Binder design variants against ribosome maturation factor RimM

The target was bacterial ribosome maturation factor RimM.

Target sequence: MAPEDDLVLVGRVTGAHGIRGGVKVHSYAESTALYRIGEGIMLTLPDGTVATLAVQWVKPHGRALLMGLESVTDRNQAEDLVGASLFVERSRLPALEADTYYWTDLVGLDVYDPAGSRLGSLDGVIPTPGNDVYVVKGDVDGRPRELLIPAVGDVVLSIDIAGKTMVVELPEGLQDC

Starting minibinder sequence: GPTKKDFFKKAEQVAKDAGSKLFEKIIRKAKADKGNMVTALTLMAQLAKETDKREEVLYNLGLLIDMYKEIKRQQ

Predicted starting complex, target first:
């Protein structure tokens, strides 16, 4: 289990690449600057195994990153890392632009409309080409409801990480659909 | 560069391809309402819940968001 106060989930190993230990990483962060050569990244495997390995190299590859990691030198070692989650310390994160957020900070937010009515909790993020869609899970009159929110400034009006709230504006007729 | 007309043409086609006459109508109403692209994006996101073509709709939603951002950048 990753500590919530000190570490930020930034990606996941999705496969091995090549025969010399490279891994394919789906990065949740928009910038490769988080993967600085020589700095450690914490990996947590699904079985609970934890390792911190220095980044040896990183390259963009389509919609993913290719990455070399300390001590991972053949394909068998790389395959052992498939499914691992990648974490970095929050203190090492660069300052973010106002409309850029790490999604671990977003999951669990209470989501409201501008009138203050609660729409639900942010449950997840769906990646789309170039943009994210937020999944908000809520309850309407005892019935589960899922809302898909495009992450654009005219829809997502505010995000308050410290207050754990998000305000979104939906079209008036959408609740009946 | 893309225009509002290009945006709504694509949004309407996505709703048509997803088999939803209701969403086609609602997107045309957003177009008639001063070309309200934000409403159309939000509606398109909800269309993904209402069709068996969810993955196709979400893919095209991403493209529509890119188009929207480019149109806004030119303003």
């Amino acid at each position: 289990m990753a500590p919530e106060d000190d570490l930020v989930l930034v990606g996941r190993v999705t496969g091995a690449h090549g025969i010399r230990g490279g891994v394919k990483v789906h990065s949740y962060a928009e910038s490769t600057a988080l993967y600085r050569i020589g700095e450690g990244i914490m990996l947590t495997l699904p079985d609970g195994t934890v390792a911190t390995l220095a980044v040896q190299w990183v390259k963009p590859h389509g919609r993913a990153l290719l990455m070399g990691l300390e001590s991972v030198t053949d394909r068998n070692q790389a395959e052992d890392l498939v499914g691992a989650s990648l974490f970095v310390e929050r203190s090492r994160l660069p300052a973010l632009e106002a409309d850029t957020y790490y999604w671990t900070d977003l999951v669990g937010l209470d989501v409201y409309d501008p009138a203050g009515s609660r729409l639900g909790s942010l449950d997840g993020v769906i990646p789309t080409p170039g943009n994210d869609v937020y999944v908000v899970k809520g309850d309407v009159d005892g019935r589960p409801r899922e809302l898909l929110i495009p992450a654009v400034g005219d829809v997502v009006l505010s995000i308050d990480i410290a207050g754990k709230t998000m305000v979104v504006e939906l079209p008036e007729g959408l609740q009946d659909c | 560069g893309p225009t509002k007309k290009d945006f709504f043409k694509k949004a309407e086609q996505v709703a048509k391809d997803a088999g939803s006459k209701l969403f086609e109508k609602i997107i045309r109403k957003a177009k008639a309402d001063k070309g309200n692209m934000v409403t159309a994006l939000t509606l398109m996101a909800q269309l993904a819940k209402e069709t068996d073509k969810r993955e196709e709709v979400l893919y095209n939603l991403g493209l529509l968001i890119d188009m929207y951002k480019e149109i806004k950048r030119q303003q």

All structures and binding outcomes here were predicted by computer, and none was measured.

1. The first design changed Gly62 to Glu in binder helix 4, where the glycine grazed target Thr128, Pro129 and Asn131. The edit made for a far worse predicted binder, and the start remained the running best. No reliable bound structure emerged, but a long, charged side chain probably had no room so close to that target loop.

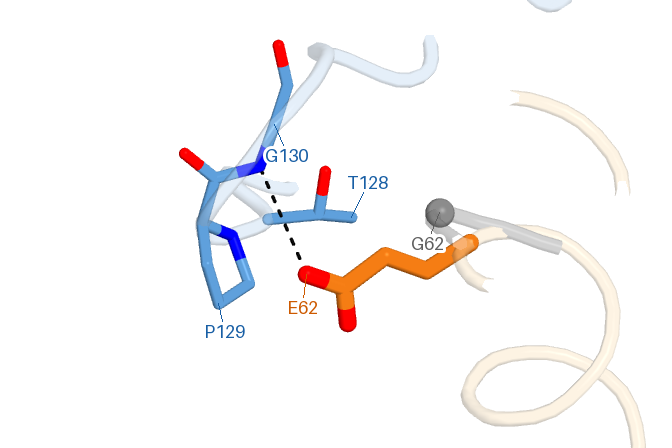
Binder Gly62 to Glu is shown near target Thr128, Pro129 and Gly130, with the old residue gray, the new one orange and the target's residues blue. Here and below, any dashes link polar atoms that lie close in one sampled model; a bond that most other predictions lack is treated as absent in the text.

2. Next came Thr42 to Met in helix 3 and Ile65 to Met in helix 4. The threonine had rested on target Pro171 and Leu174, the isoleucine on target Asn131 and Pro150. The pair strongly favored predicted binding and became the running best. Both methionines kept those contacts, while Met42 added target Pro150 and Met65 added target Ala151 and Val152. Their flexible, nonpolar chains likely covered the loops better, outweighing contacts lost by binder Val38 and Gln46, though neither edit could be credited alone.

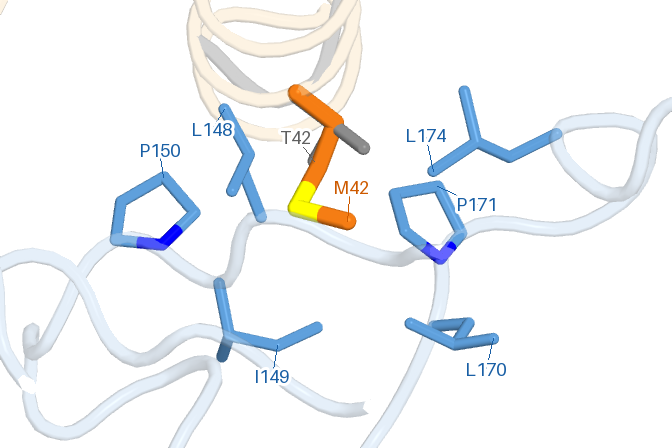
Binder Thr42 to Met is shown near target Pro150, Pro171 and Leu174, with the old binder overlaid on the new pose.

3. This design combined Ala45 to Val, in helix 3, with Met65 to Ile. The alanine had touched target Leu148, and the methionine target Asn131 and Pro150 through Val152. With both introduced, predicted affinity fell sharply, and they were dropped. No dependable pose was found. Crowding by the branched valine or the shorter reach of isoleucine could have been responsible.

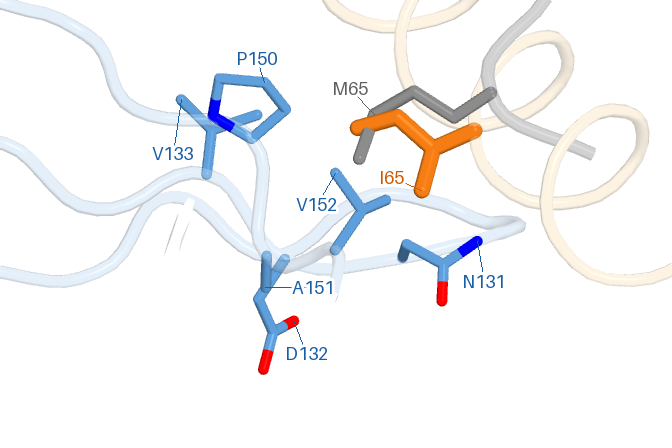
Binder Met65 to Ile is shown beside target Asn131, Pro150, Ala151 and Val152.

4. Met65 to Ser, tried alone, replaced the same methionine that bridged target Asn131 and the Pro150 loop. It made for a much worse binder in the prediction and was discarded. Serine stayed against target Asn131 and hydrogen-bonded to it through its own backbone, but no longer reached target Pro150 through Val152. Binder Asp66 also lost its hydrogen bond to that asparagine. The missing nonpolar bridge was the likely cost.

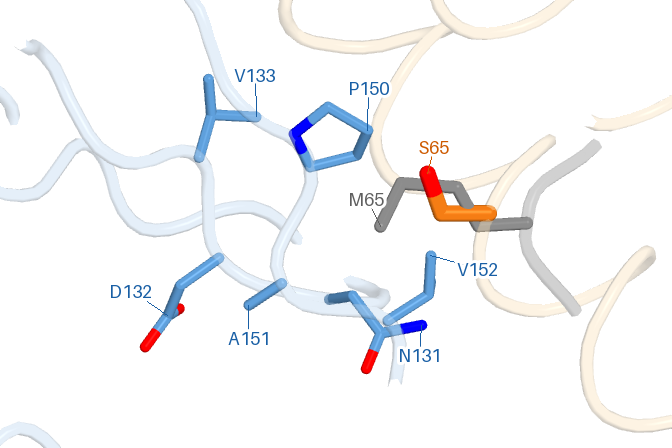
Binder Met65 to Ser is shown with target Asn131 through Val133 and Pro150 through Val152.

5. Tyr68 to Phe removed the hydroxyl from a helix 4 residue that lay against target Val152 and Asp154 and hydrogen-bonded to the latter. The edit had a roughly neutral influence on predicted binding and was not kept. Phenylalanine touched both residues without the hydrogen bond, suggesting that the hydroxyl contributed little.

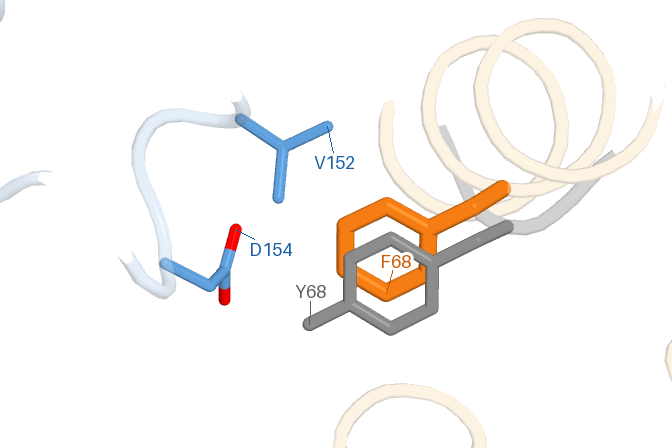
Binder Tyr68 to Phe is shown next to target Val152 and Asp154.

6. Ala48 to Ile enlarged a helix 3 residue that only brushed target Leu148. With it introduced, computed affinity held about steady, so alanine stayed. Isoleucine made fuller contact with that leucine, and binder Gln46 regained a hydrogen bond to the leucine's backbone. Losses at binder Gly62 and Met65 may have offset these gains.

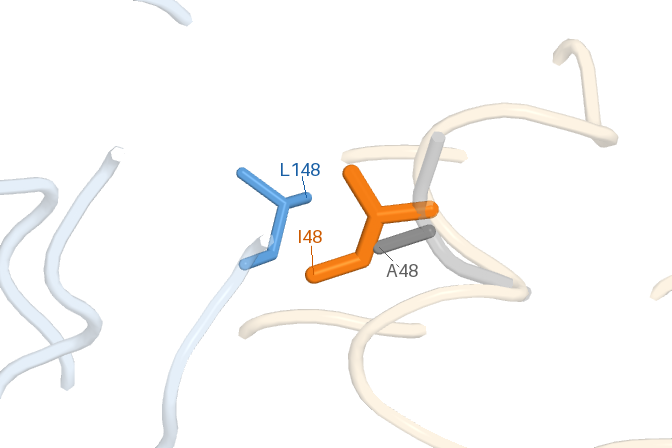
Binder Ala48 to Ile is shown by target Leu148, with the old binder superimposed on the new pose.

7. Thr39 to Leu altered a helix 3 residue resting on target Pro171. It made for a better predicted binder and joined the running best. Leucine kept the proline and also reached target Gly173 and Leu174, while binder Ile26 met target Cys177. A larger hydrocarbon side chain probably suited this partly nonpolar stretch better than a short, polar one.

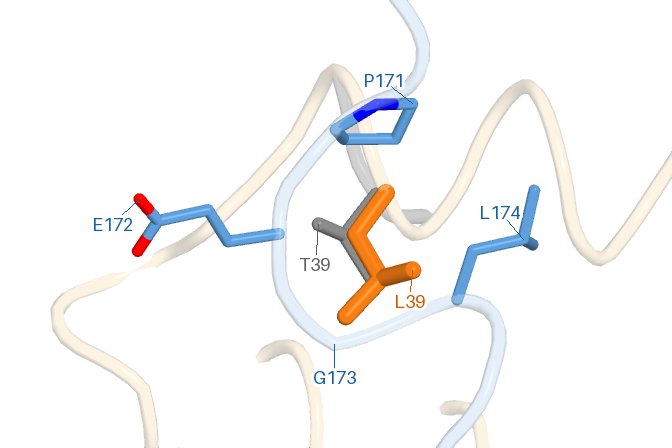
Binder Thr39 to Leu is shown along target Pro171 through Leu174.

8. Lys69 to Ile replaced a helix 4 lysine hydrogen-bonded to target Asn131. The edit disfavored modelled binding and was left out. Isoleucine only skimmed target Asn131 and Val152, and binder Gly62 and Asp66 lost their hydrogen bonds to the asparagine too. This position seemed to need lysine's reach and polar tip.

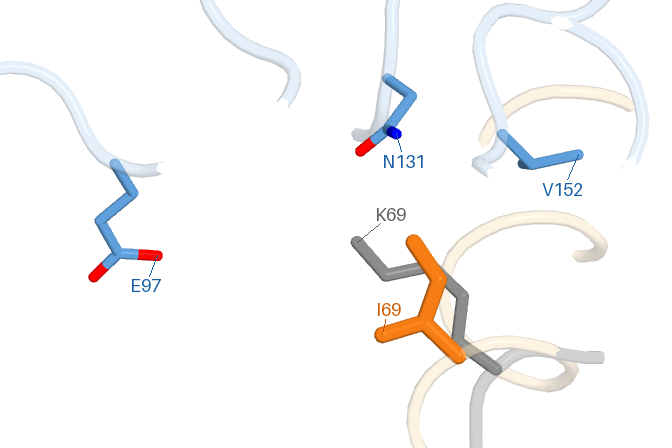
Binder Lys69 to Ile is shown with target Glu97, Asn131 and Val152.

9. This design paired Lys49 to Tyr in helix 3 with Asp66 to Tyr in helix 4. The lysine had touched target Leu148 and hydrogen-bonded to the backbone of target Glu146, and the aspartate had bonded to target Asn131. With both introduced, predicted affinity fell, and neither was retained. Tyr49 hydrogen-bonded to target Glu146 and kept the leucine contact, while Tyr66 lay on target Pro129 and Gly130, bonding to the proline's backbone. The binder shifted, perhaps to accommodate the bulky rings, and its Ala45 lost contact with target Pro150. The two edits' effects could not be separated.

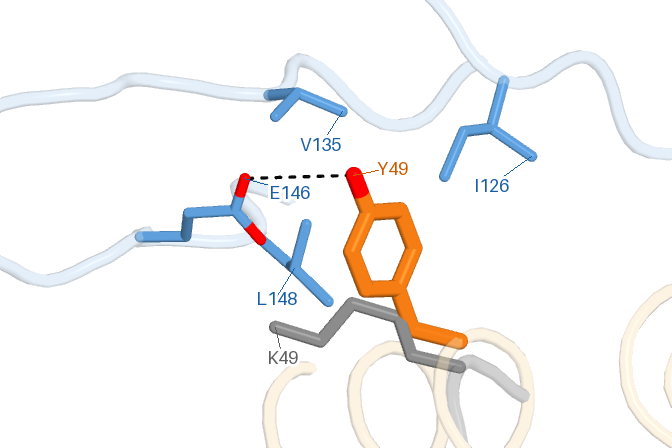
Binder Lys49 to Tyr is shown near target Glu146 and Leu148, with the old binder overlaid on the new pose.

10. Leu41 to Trp changed a helix 3 residue sitting against target Val152. It made for a far worse predicted binder and was set aside. Tryptophan met target Val133 and Pro150 instead, while binder Ala45, Gly62 and Met65 each lost an interaction. The large, rigid ring probably disturbed the fit of its neighbors.

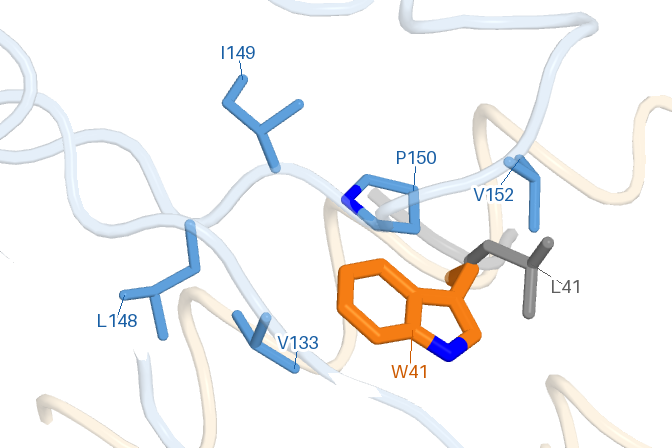
Binder Leu41 to Trp is shown among target Val133, Leu148, Pro150 and Val152.

11. Arg54 to Leu and Met65 to Gln came together in helix 4. The arginine had lightly touched target Ile126, Glu146 and Leu148, and the methionine still spanned target Asn131 and the Pro150 loop. The pair disfavored predicted binding and was dropped. Leu54 made no consistent target contact. Gln65 hydrogen-bonded to the backbone of target Asn131 but lost target Pro150 and Ala151. Reduced nonpolar contact would fit the serine result, although the edit at 54 may have contributed.

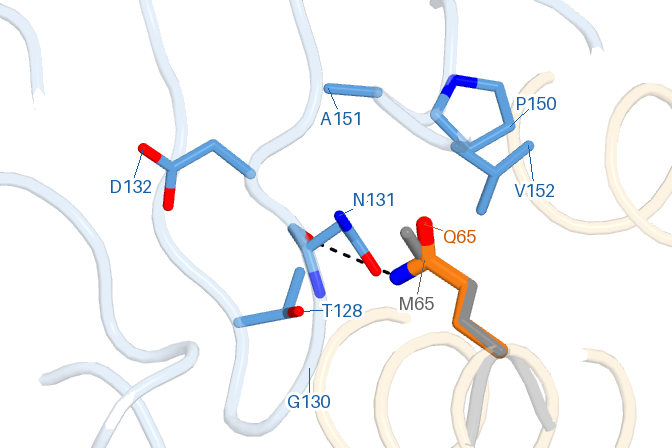
Binder Met65 to Gln is shown near target Asn131, Pro150 and Val152, with the old binder placed on the new pose.

12. Asp66 to Ile replaced the aspartate that hydrogen-bonded to target Asn131. With it introduced, predicted affinity rose, giving a new running best. Isoleucine gave up that bond and settled on target Pro129 and Gly130, and binder Leu63 also reached the proline. This turn apparently suited a compact nonpolar residue. Tyrosine had reached the same residues in design 9, but was bulkier and came with another edit.

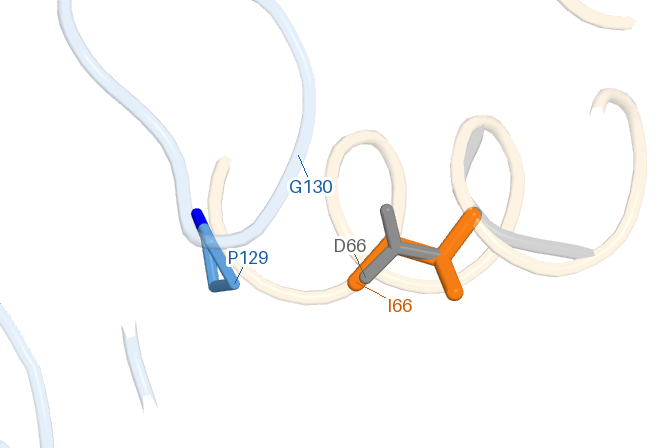
Binder Asp66 to Ile is shown at target Pro129 and Gly130, with the old binder superimposed on the new pose.

13. Gly62 to Thr added a side chain where the binder now skimmed target Thr128 through Gly130. It made for a much worse binder in the model, so glycine stayed. Threonine contacted target Thr128 and Asn131, but binder Tyr59, Leu63 and Ile66 all lost target Pro129. As with glutamate, added bulk likely kept helix 4 from lying close to the loop.

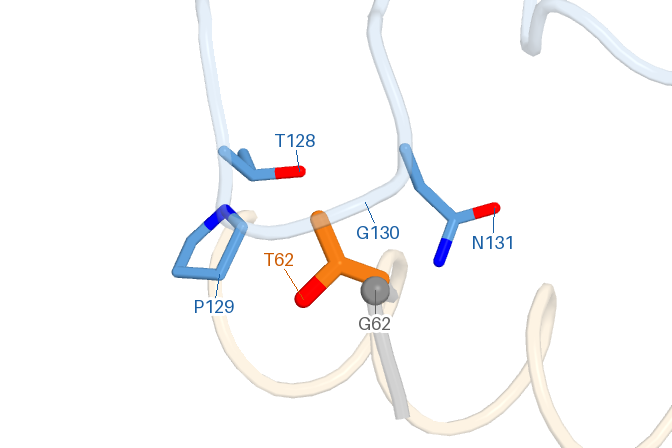
Binder Gly62 to Thr is shown against target Thr128 through Asn131.

14. Lys49 to Val shortened a residue that touched target Glu146 and Leu148 and hydrogen-bonded to the glutamate's backbone. Its influence on predicted binding was about neutral, and it was not carried forward. Valine retained only the leucine contact, so the interactions with the glutamate appeared dispensable.

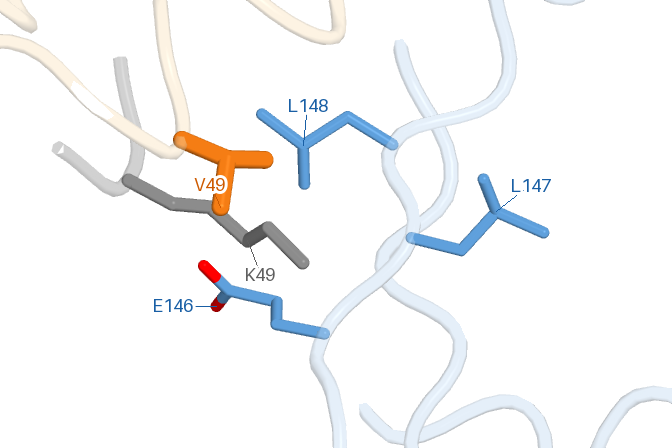
Binder Lys49 to Val is shown beside target Glu146, Leu147 and Leu148.

15. This design combined Ala45 to Leu with Gly62 to Ser. The alanine had nestled against target Leu148 and Pro150, and the glycine had grazed target Thr128 through Gly130. With both introduced, computed affinity fell steeply, and they were rejected. Leu45 traded target Leu148 for Val133, Ser62 met target Thr128, and binder Ile26, Leu41 and Leu63 lost contacts. Crowding at either site was plausible, though position 45 was never changed alone.

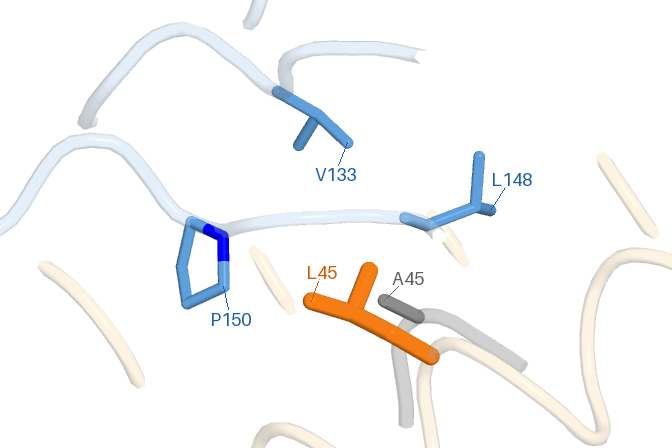
Binder Ala45 to Leu is shown with target Val133, Leu148 and Pro150.

16. Glu55 to Gln and Leu58 to Phe both fell in helix 4. The glutamate had no stable target partner, and the leucine rested on target Ile126. The pair made for an essentially unchanged predicted binder and was not adopted. Gln55 brushed target Gln56 and Trp57, while Phe58 added target Val133 and Leu148. The contacts did not explain why the wider packing brought no gain.

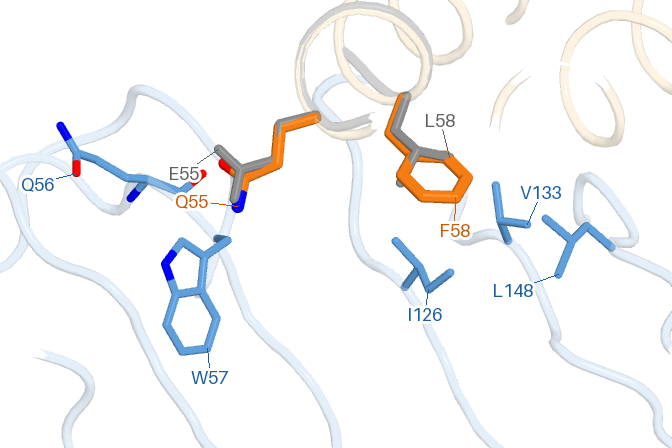
Binder Leu58 to Phe and Glu55 to Gln are shown with target Gln56, Trp57, Ile126, Val133 and Leu148, the old binder overlaid on the new pose.

17. Met65 to Tyr put a ring where methionine contacted target Asn131, Pro150 and Val152. The edit strongly disfavored predicted binding, and methionine stayed. Tyrosine gained target Gly130 but lost Pro150, and binder Lys69 lost its hydrogen bond to target Asn131. Serine and glutamine had also missed the proline, suggesting that a flexible, nonpolar chain mattered more than size alone.

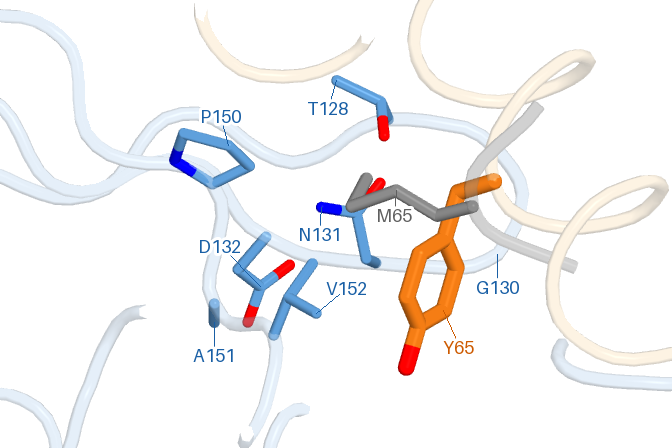
Binder Met65 to Tyr is shown among target Gly130, Asn131, Pro150 and Val152.

18. Gln46 to Ser shortened a helix 3 residue hydrogen-bonded to the backbone of target Leu148. With it introduced, predicted affinity held roughly steady, and the running best stood. Serine lost the bond and only grazed target Leu174, implying that the bond added little.

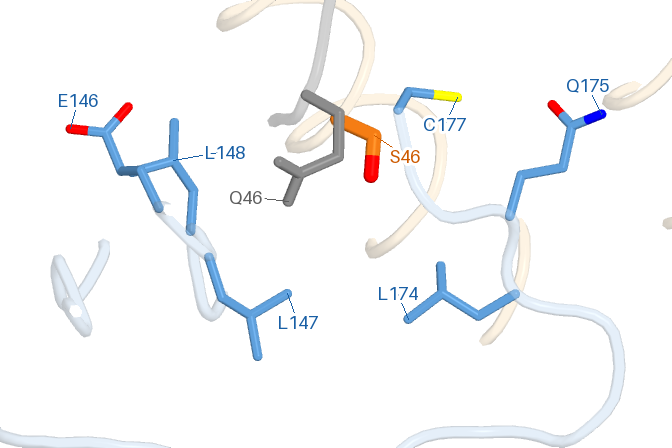
Binder Gln46 to Ser is shown near target Leu148, Leu174 and Cys177.

The overall best was design 12, which carried Thr39 to Leu, Thr42 to Met, Ile65 to Met and Asp66 to Ile. It was predicted to bind far better than the start, with a confidently modelled interface.

Final sequence: GPTKKDFFKKAEQVAKDAGSKLFEKIIRKAKADKGNMVLALMLMAQLAKETDKREEVLYNLGLLMIMYKEIKRQQ

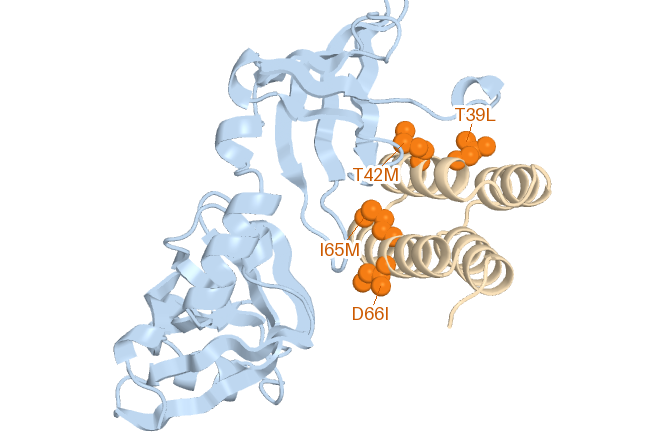
The final complex is shown with the target pale blue, the binder pale orange and the side chains that differ from the start as orange spheres.

Against RimM, the predictions favored nonpolar side chains from binder helices 3 and 4 fitted around the target's loop prolines. On helix 3, that meant leucine at 39 against target Pro171 and Leu174, alongside methionine at 42, which also reached target Pro150 but was only tested in a pair. On helix 4, it meant a flexible methionine at 65 across target Asn131, Pro150 and Val152, and isoleucine at 66 on target Pro129 and Gly130. They also favored keeping glycine at 62 for a close approach and lysine at 69 for its hydrogen bond to target Asn131. The hydrogen bonds from binder positions 46, 49 and 68 could each be given up at little predicted cost.

The predictions argued against adding a side chain at binder position 62, putting tryptophan at 41, or using a polar or aromatic residue at 65. Enlarging 45 also looked risky, though only on the evidence of paired edits, and extra bulk at 48 or 58 brought no clear benefit.